The target is a WYL domain-containing protein from Aeromonas, possibly a single domain of it: MVGVSEGRLQAYPLSHIALVELSQQTFTRDALIQRQIDTDPTLWRSGMIEVLLKASAAIAINFQHRPLLPEQEIVKTLDDGSLLLSSRVLDANQILPVIKSWMPGLTVISPGFIHEQIVRDLRHLLTLMSQAPP

The starting binder is a 120-residue nanobody: QVQLQESGGGLVQAGGSLRLSCAASGSTDYIYKMGWYRQAPGKEREFVAGISYSGRTDYADSVKGRFTISRDNDTVYLQMNSLKPEDTAVYYCAAPKPGETGFSRTGTYWGQGTQVTVSS

Computed backbone of the complex, before any changes:
């Protein structure tokens, strides 16, 4: 068991929503993780995940016309015409389908675990599509 | 490669007011929010107020109604009214580093700090 007793962070299969309720029992690097949570309490208030995204200049107008992401906010327009966007969700599954539908023009800047999940899904898809002809 | 410079600290009597400023410079393209933290001697650094570039604000419960955060481009301000001796601390400006979610000790650009002292 690589649980809380081994000095490593124990990841639960449940999402960040569960972290608010179980944080003291699940983290093997508890002091550093708890200080991060305590340092920015707005990050975990209400159990919402704030997702920062970039929409390329080519697709920016679509996000300016109306919100396409949960609790979408346009944070700023970058010099190249791309947008920084934020979205707030209870669970990554609320945002992943929208991100995937706007690829490659919509990318995740943060949090890292959503970024990594997208990268893993893309690598898996490329592996499947590169297999020998059926 | 972002520098944050605070100003406006000082000594004030209880019930008084101060206005802190923080200017961000350098590679500021991916700054999407800024905030203020404070640290009293012997205590942990604690959140005071934050503002997103979209205008959303958040406050620690201990300062709600007394402090107001605002932003003009890459400069943020903290208007501190009705100051109390327990507000005495070094106040730090904060901005998340690119790729970071929210503020964290190591994933955050920090200013040098400005001392606020509230006397009885």
């Amino acid at each position: 068991m690589v649980g809380v007793s081994e000095g490593r962070l124990q990841a639960y299969p449940l999402s960040h929503i569960a972290l608010v309720e179980l944080s003291q029992q699940t983290f093997t690097r508890d002091a550093l993780i708890q200080r991060q949570i305590d340092t920015d309490p707005t990050l975990w208030r209400s159990g919402m995940i704030e997702v920062l995204l970039k929409a390329s200049a080519a697709i920016a107008i679509n996000f300016q016309h109306r919100p396409l992401l949960p609790e979408q906010e346009i944070v700023k327009t970058l010099d190249d015409g791309s947008l920084l966007l934020s979205s707030r969700v209870l669970d990554a599954n609320q945002i992943l389908p929208v991100i995937k539908s706007w690829m490659p023009g919509l990318t995740v800047i943060s949090p890292g675990f959503i970024h990594e999940q997208i990268v893993r899904d893309l690598r898996h898809l490329l592996t499947l599509m590169s297999q020998a002809p059926p | 490669q972002v520098q944050l410079q605070e100003s406006g600290g000082g000594l004030v009597q209880a019930g008084g007011s101060l206005r802190l400023s923080c200017a961000a410079s350098g590679s500021t393209d991916y700054i999407y929010k800024m905030g203020w933290y404070r640290q009293a001697p012997g205590k942990e650094r604690e959140f005071v107020a934050g503002i997103s570039y979209s205008g959303r604000t958040d406050y620690a419960d201990s300062v709600k109604g007394r402090f107001t955060i605002s932003r003009d481009n890459d400069t943020v301000y903290l208007q501190m009214n009705s100051l109390k001796p327990e507000d005495t601390a070094v106040y730090y400006c904060a901005a998340p580093k690119p790729g970071e979610t929210g503020f964290s000790r190591t994933g955050t650009y920090w200013g040098q700090g400005t001392q606020v002292t509230v006397s009885s």

Residues are numbered sequentially along each chain, not by an antibody scheme. The site combines target strands, where hydrophobic L52, V75 and L84 lie among charged E50, E73 and K76, with a helix and loop spanning R35 to R45. The binder's CDR1 and CDR2 mainly cover the strands, while its framework and CDR3 meet the helix and loop. All structures and binding effects here are computed estimates that await experimental confirmation.

## Round 1: Y53R + T101S

Binder Y53, in CDR2, rests against target V75 and K76, and T101, in CDR3, against target L43 and P111. With these edits, the complex is predicted to form far less readily. No reliable pose emerges, so lost aromatic packing is only a possible cause. The starting design remains the baseline.

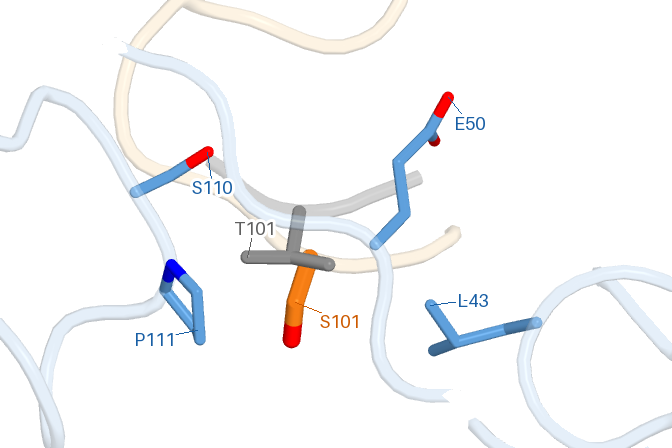
T101S overlaid on the earlier pose, with the old side chain gray, the new one orange and target L43, E50, S110 and P111 blue. Each close-up shows one of several predicted models, with close polar atoms joined by dashes; the text follows the consensus of the predictions, so the two can differ.

## Round 2: S52H + G99N

Binder S52 (CDR2) grazes target E73, and G99 (CDR3) grazes target I109 and S110. The predicted affinity conferred by the pair exceeds that of the baseline, and both edits are carried forward. H52 hydrogen-bonds to target E50, which also gains a salt bridge from binder R56, while N99 only brushes target I109. Histidine plausibly reaches a carboxylate that serine cannot, although neither edit is tested alone.

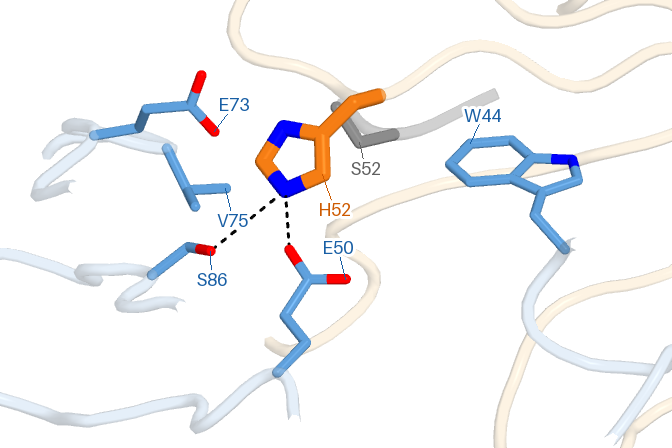
S52H beside target W44, E50, E73, V75 and S86.

## Round 3: D29V + Y53S

Binder D29 (CDR1) makes a backbone hydrogen bond to target K76 and touches L78; Y53 lies on target V75 and K76. The edits are expected to lower affinity sharply. V29 keeps its bond and S53 still meets V75, but the pose shifts and binder T28, Y30 and I31 lose hydrogen bonds. The tyrosine ring may help keep CDR1 aligned with K76.

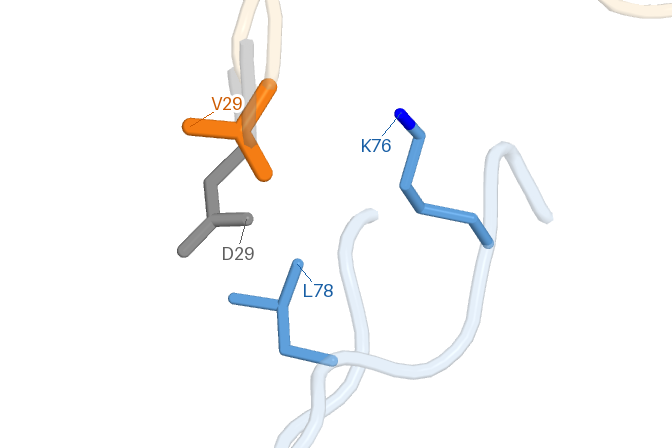
D29V beside target K76 and L78.

## Round 4: Y32L + F103Y

Binder Y32 (CDR1) covers target E50, L52 and V75, while F103 (CDR3) skims target Q36 and D40. Modeling suggests that the edited binder loses much of its affinity. It has no dependable pose. Leucine may be a poor substitute for a broad ring on this partly polar patch, though F103Y could contribute.

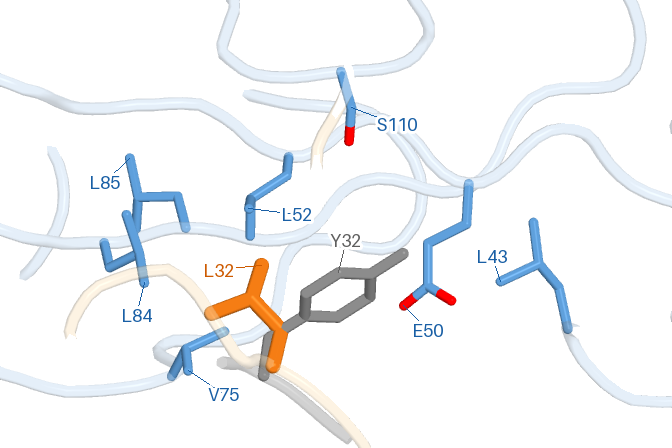
Y32L overlaid on the earlier pose, near target E50, L52 and V75.

## Round 5: S54Q + G102P

Binder S54 (CDR2) hydrogen-bonds to target E73, and G102 (CDR3) lightly touches target D40 and L43. With both edits, the modeled complex seems far more loosely bound. Q54 meets E73 without the bond, and P102 grazes target E116 in a shifted pose. New hydrogen bonds from binder N99 apparently cannot compensate. Glutamine may be too long here, and proline may constrain CDR3.

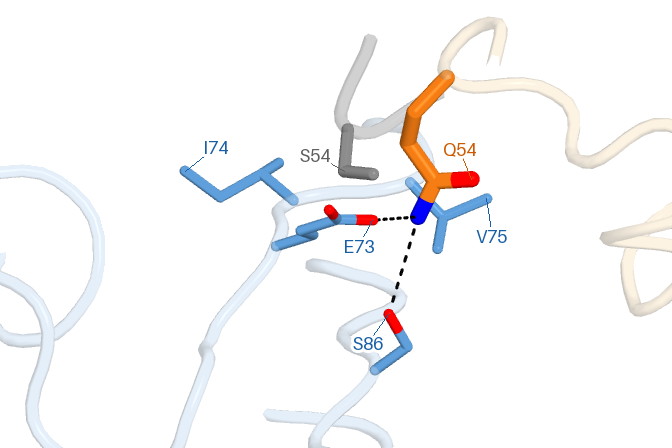
S54Q beside target E73, I74, V75 and S86.

## Round 6: Y32L + I51Y

Binder Y32 sits on target E50, L52 and V75, whereas I51 (CDR2) has no persistent target contact. If the binder takes these edits, the complex is predicted to form much less readily. Again no reliable pose appears. The edit shared with round 4 casts suspicion on Y32L, but a bulky Y51 could also disturb the nanobody itself.

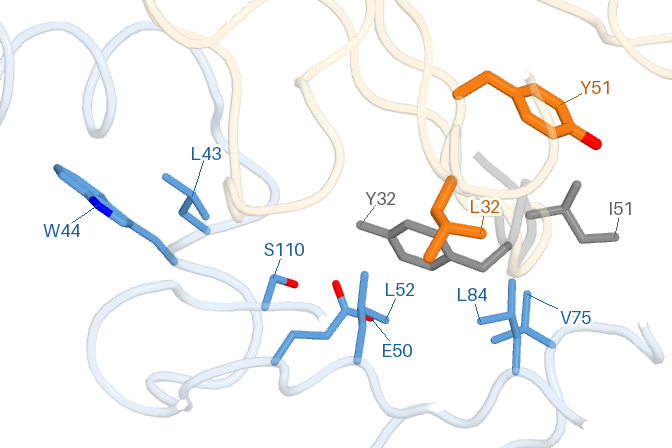
Y32L + I51Y near target W44, E50, L52 and V75.

## Round 7: Y32N + H52S

These edits replace the same binder ring and remove H52, which hydrogen-bonds to target E50. The computed affinity trails the baseline's by a wide margin. In a shifted pose, N32 retains only target L52, S52 brushes target W44, and binder R56 loses its bridge to E50. Both smaller side chains probably leave the area around E50 poorly covered.

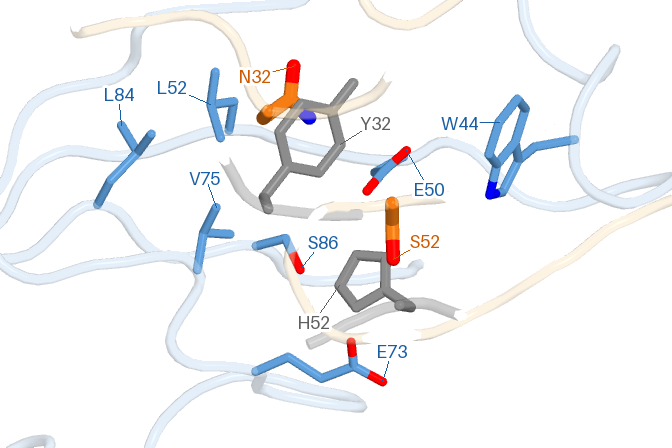
Y32N + H52S near target W44, E50, L52 and E73.

## Round 8: Y53R + R56S

Binder Y53 contacts target V75 and K76; R56 (CDR2) bridges target E50 and E73, despite lying near the like-charged R88. The pair is expected to reduce affinity greatly. With no trustworthy pose, the cause is uncertain, but moving the arginine plausibly sacrifices both ring packing and charge pairing.

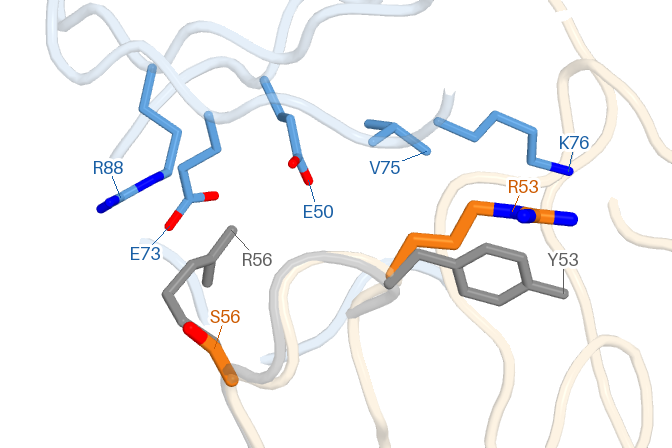
Y53R + R56S overlaid on the earlier pose, near target E50, E73, V75, K76 and R88.

## Round 9: H52T + Y53D

Binder H52 bonds to target E50, and its neighbor Y53 leans on target V75 and K76. Modeling suggests a large loss of affinity upon these edits. No pose is clear enough to inspect. Threonine may fall short of E50, and aspartate may be repelled by the target's nearby glutamates.

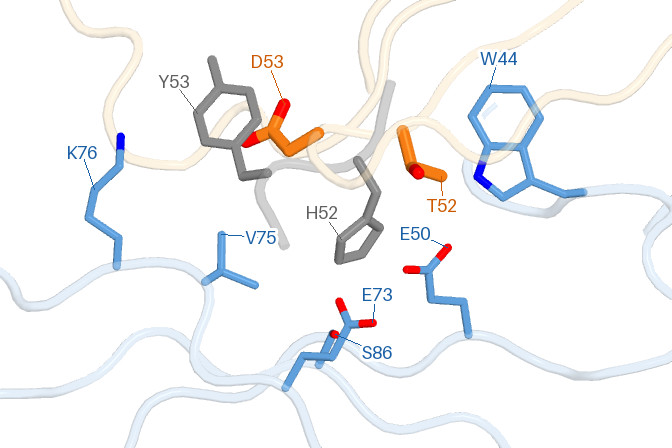
H52T + Y53D near target E50, E73, V75 and K76.

## Round 10: Y53R + T101G

In the baseline, binder Y53 meets target V75 and K76, while T101 has no lasting contact. With these edits, the modeled complex seems more loosely bound. R53 still touches V75 and G101 grazes target E116, but the pose moves. Binder T28, D29 and I31 lose their backbone bonds to K76, although D29 gains a salt bridge there. As in round 3, the ring appears to support CDR1.

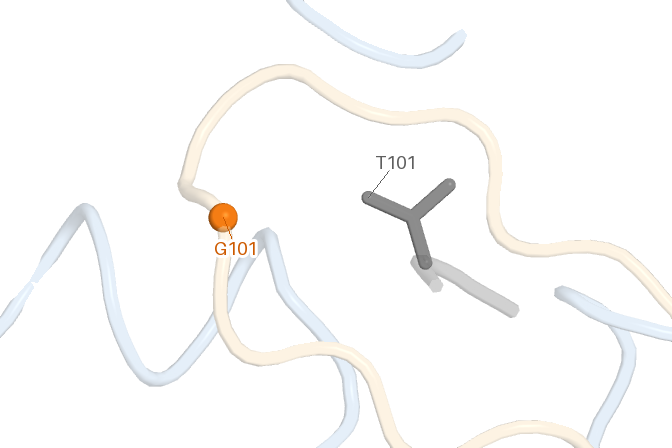
T101G with the old binder overlaid on the new pose and no target residue close enough to draw.

## Round 11: S54R + Y59S

Binder S54 hydrogen-bonds to target E73; Y59, also in CDR2, makes no stable contact. After these edits, the complex is predicted to form far less readily. No convincing pose results. Arginine could complement E73 in charge but, like glutamine, may be too large, and losing Y59 may unsettle the binder.

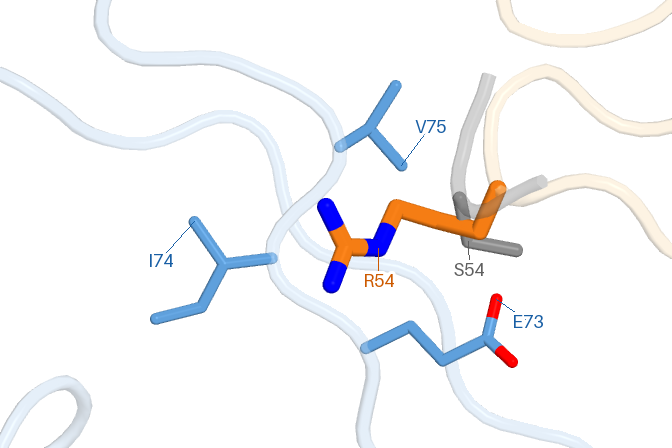
S54R beside target E73, I74 and V75.

## Round 12: P96L + E100L

In the binder's CDR3, P96 has no regular target contact and E100 skims target S110. The predicted affinity surpasses that of the baseline, so both edits are kept. L96 settles against target P41 and T42, while L100 only brushes I109. The pose shifts, giving binder F47 a backbone bond with target D38 but costing T28 and I31 their bonds to target K76, and R56 its bridge to target E50. Hydrophobic packing on the target loop may outweigh those losses, though the edits' effects cannot be separated.

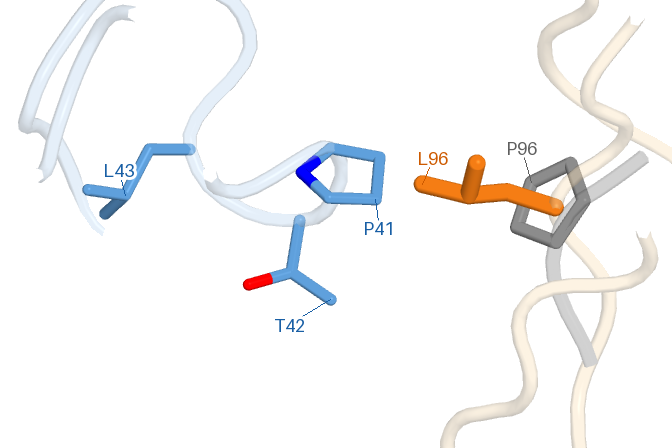
P96L beside target P41, T42 and L43.

## Round 13: T28Y + Y30D

In CDR1, binder T28 now grazes target K76, while Y30 hydrogen-bonds to target K54 and covers L78, L84 and I109. The edits are expected to lower affinity steeply. The pose changes, with Y28 finding no steady partner and D30 bridging to K76. That charge pair probably cannot replace an aromatic ring on a hydrophobic patch.

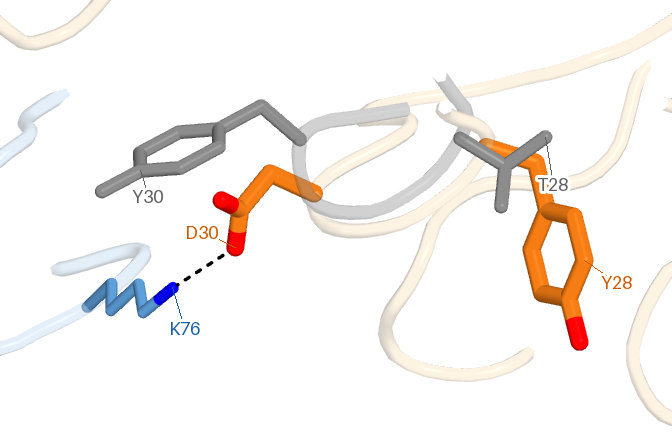
T28Y + Y30D near target K76, with the old binder overlaid on the new pose.

## Round 14: R56M + R105L

Binder R56 pairs with target E73. R105, in CDR3, hydrogen-bonds to target H115 and the I109 backbone, and lies along S110 and G112. Modeling suggests that the binder loses a great deal of affinity. M56 only skims target E73 and R88, L105 has no stable contact, and binder S54 loses its bond to E73. The likely reason is that nonpolar side chains cannot reproduce the arginines' polar bonds.

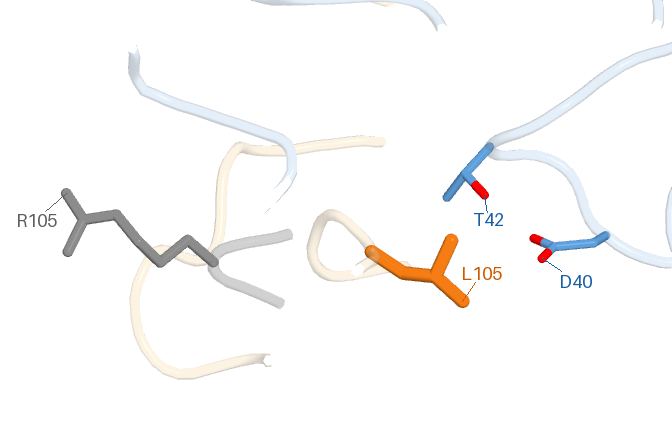
R105L with target D40 and T42, the old binder overlaid on the new pose.

## Round 15: S104P + T108S

In CDR3, binder S104 shares a backbone hydrogen bond with target G112, and T108 touches target P41. With these edits, the modeled complex seems much more loosely bound. Neither new residue holds a contact, binder Y37 and L96 leave P41, and F47 loses its bond to target D38. Proline, which lacks an amide hydrogen, may distort the loop, while serine lacks the methyl group that may meet P41.

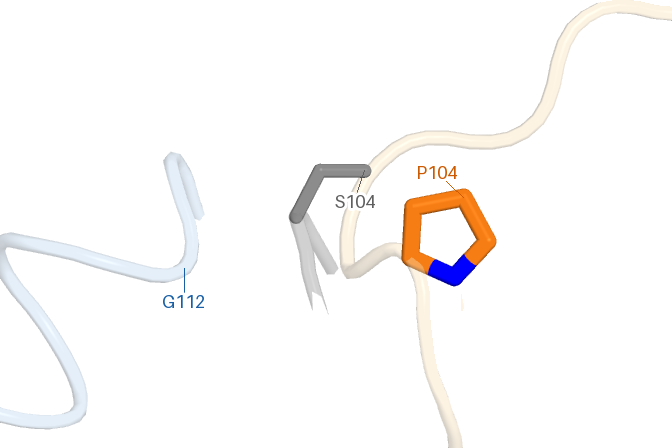
S104P beside target G112.

## The final design and the target's preferences

The best design, from round 12, carries S52H + P96L + G99N + E100L and is predicted to bind far better than the start, with a confidently modeled interface: QVQLQESGGGLVQAGGSLRLSCAASGSTDYIYKMGWYRQAPGKEREFVAGIHYSGRTDYADSVKGRFTISRDNDTVYLQMNSLKPEDTAVYYCAALKPNLTGFSRTGTYWGQGTQVTVSS

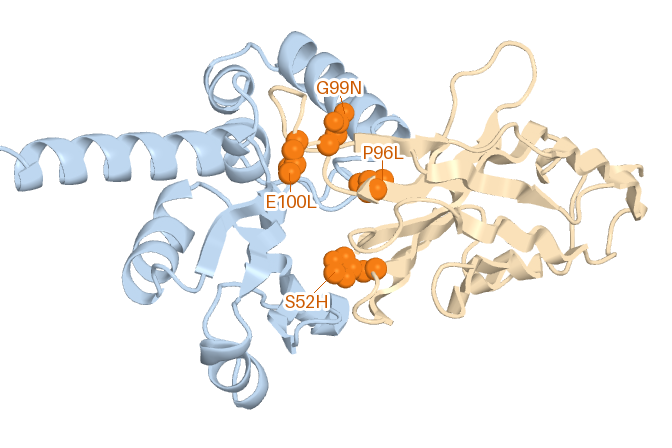
The final complex, with the target pale blue, the binder pale orange and side chains that differ from the start as orange spheres.

The predictions favor aromatic side chains at binder positions 30, 32 and 53, covering the target's hydrophobic strand residues. Target E50 and E73 suit hydrogen-bond donors and positive charge, supplied by binder K33, H52, a small S54 and R56. Around target P41, the models favor packing from binder Y37, L96, T108 and W110. Near target I109 to H115, they favor an available backbone at binder position 104 and a long donor such as arginine at 105.

Because every edit comes paired, these preferences are inferences. The predictions argue against replacing the three strand-facing tyrosines with smaller or charged residues, shortening H52, enlarging S54, making R56 and R105 nonpolar, or placing proline at binder position 102 or 104.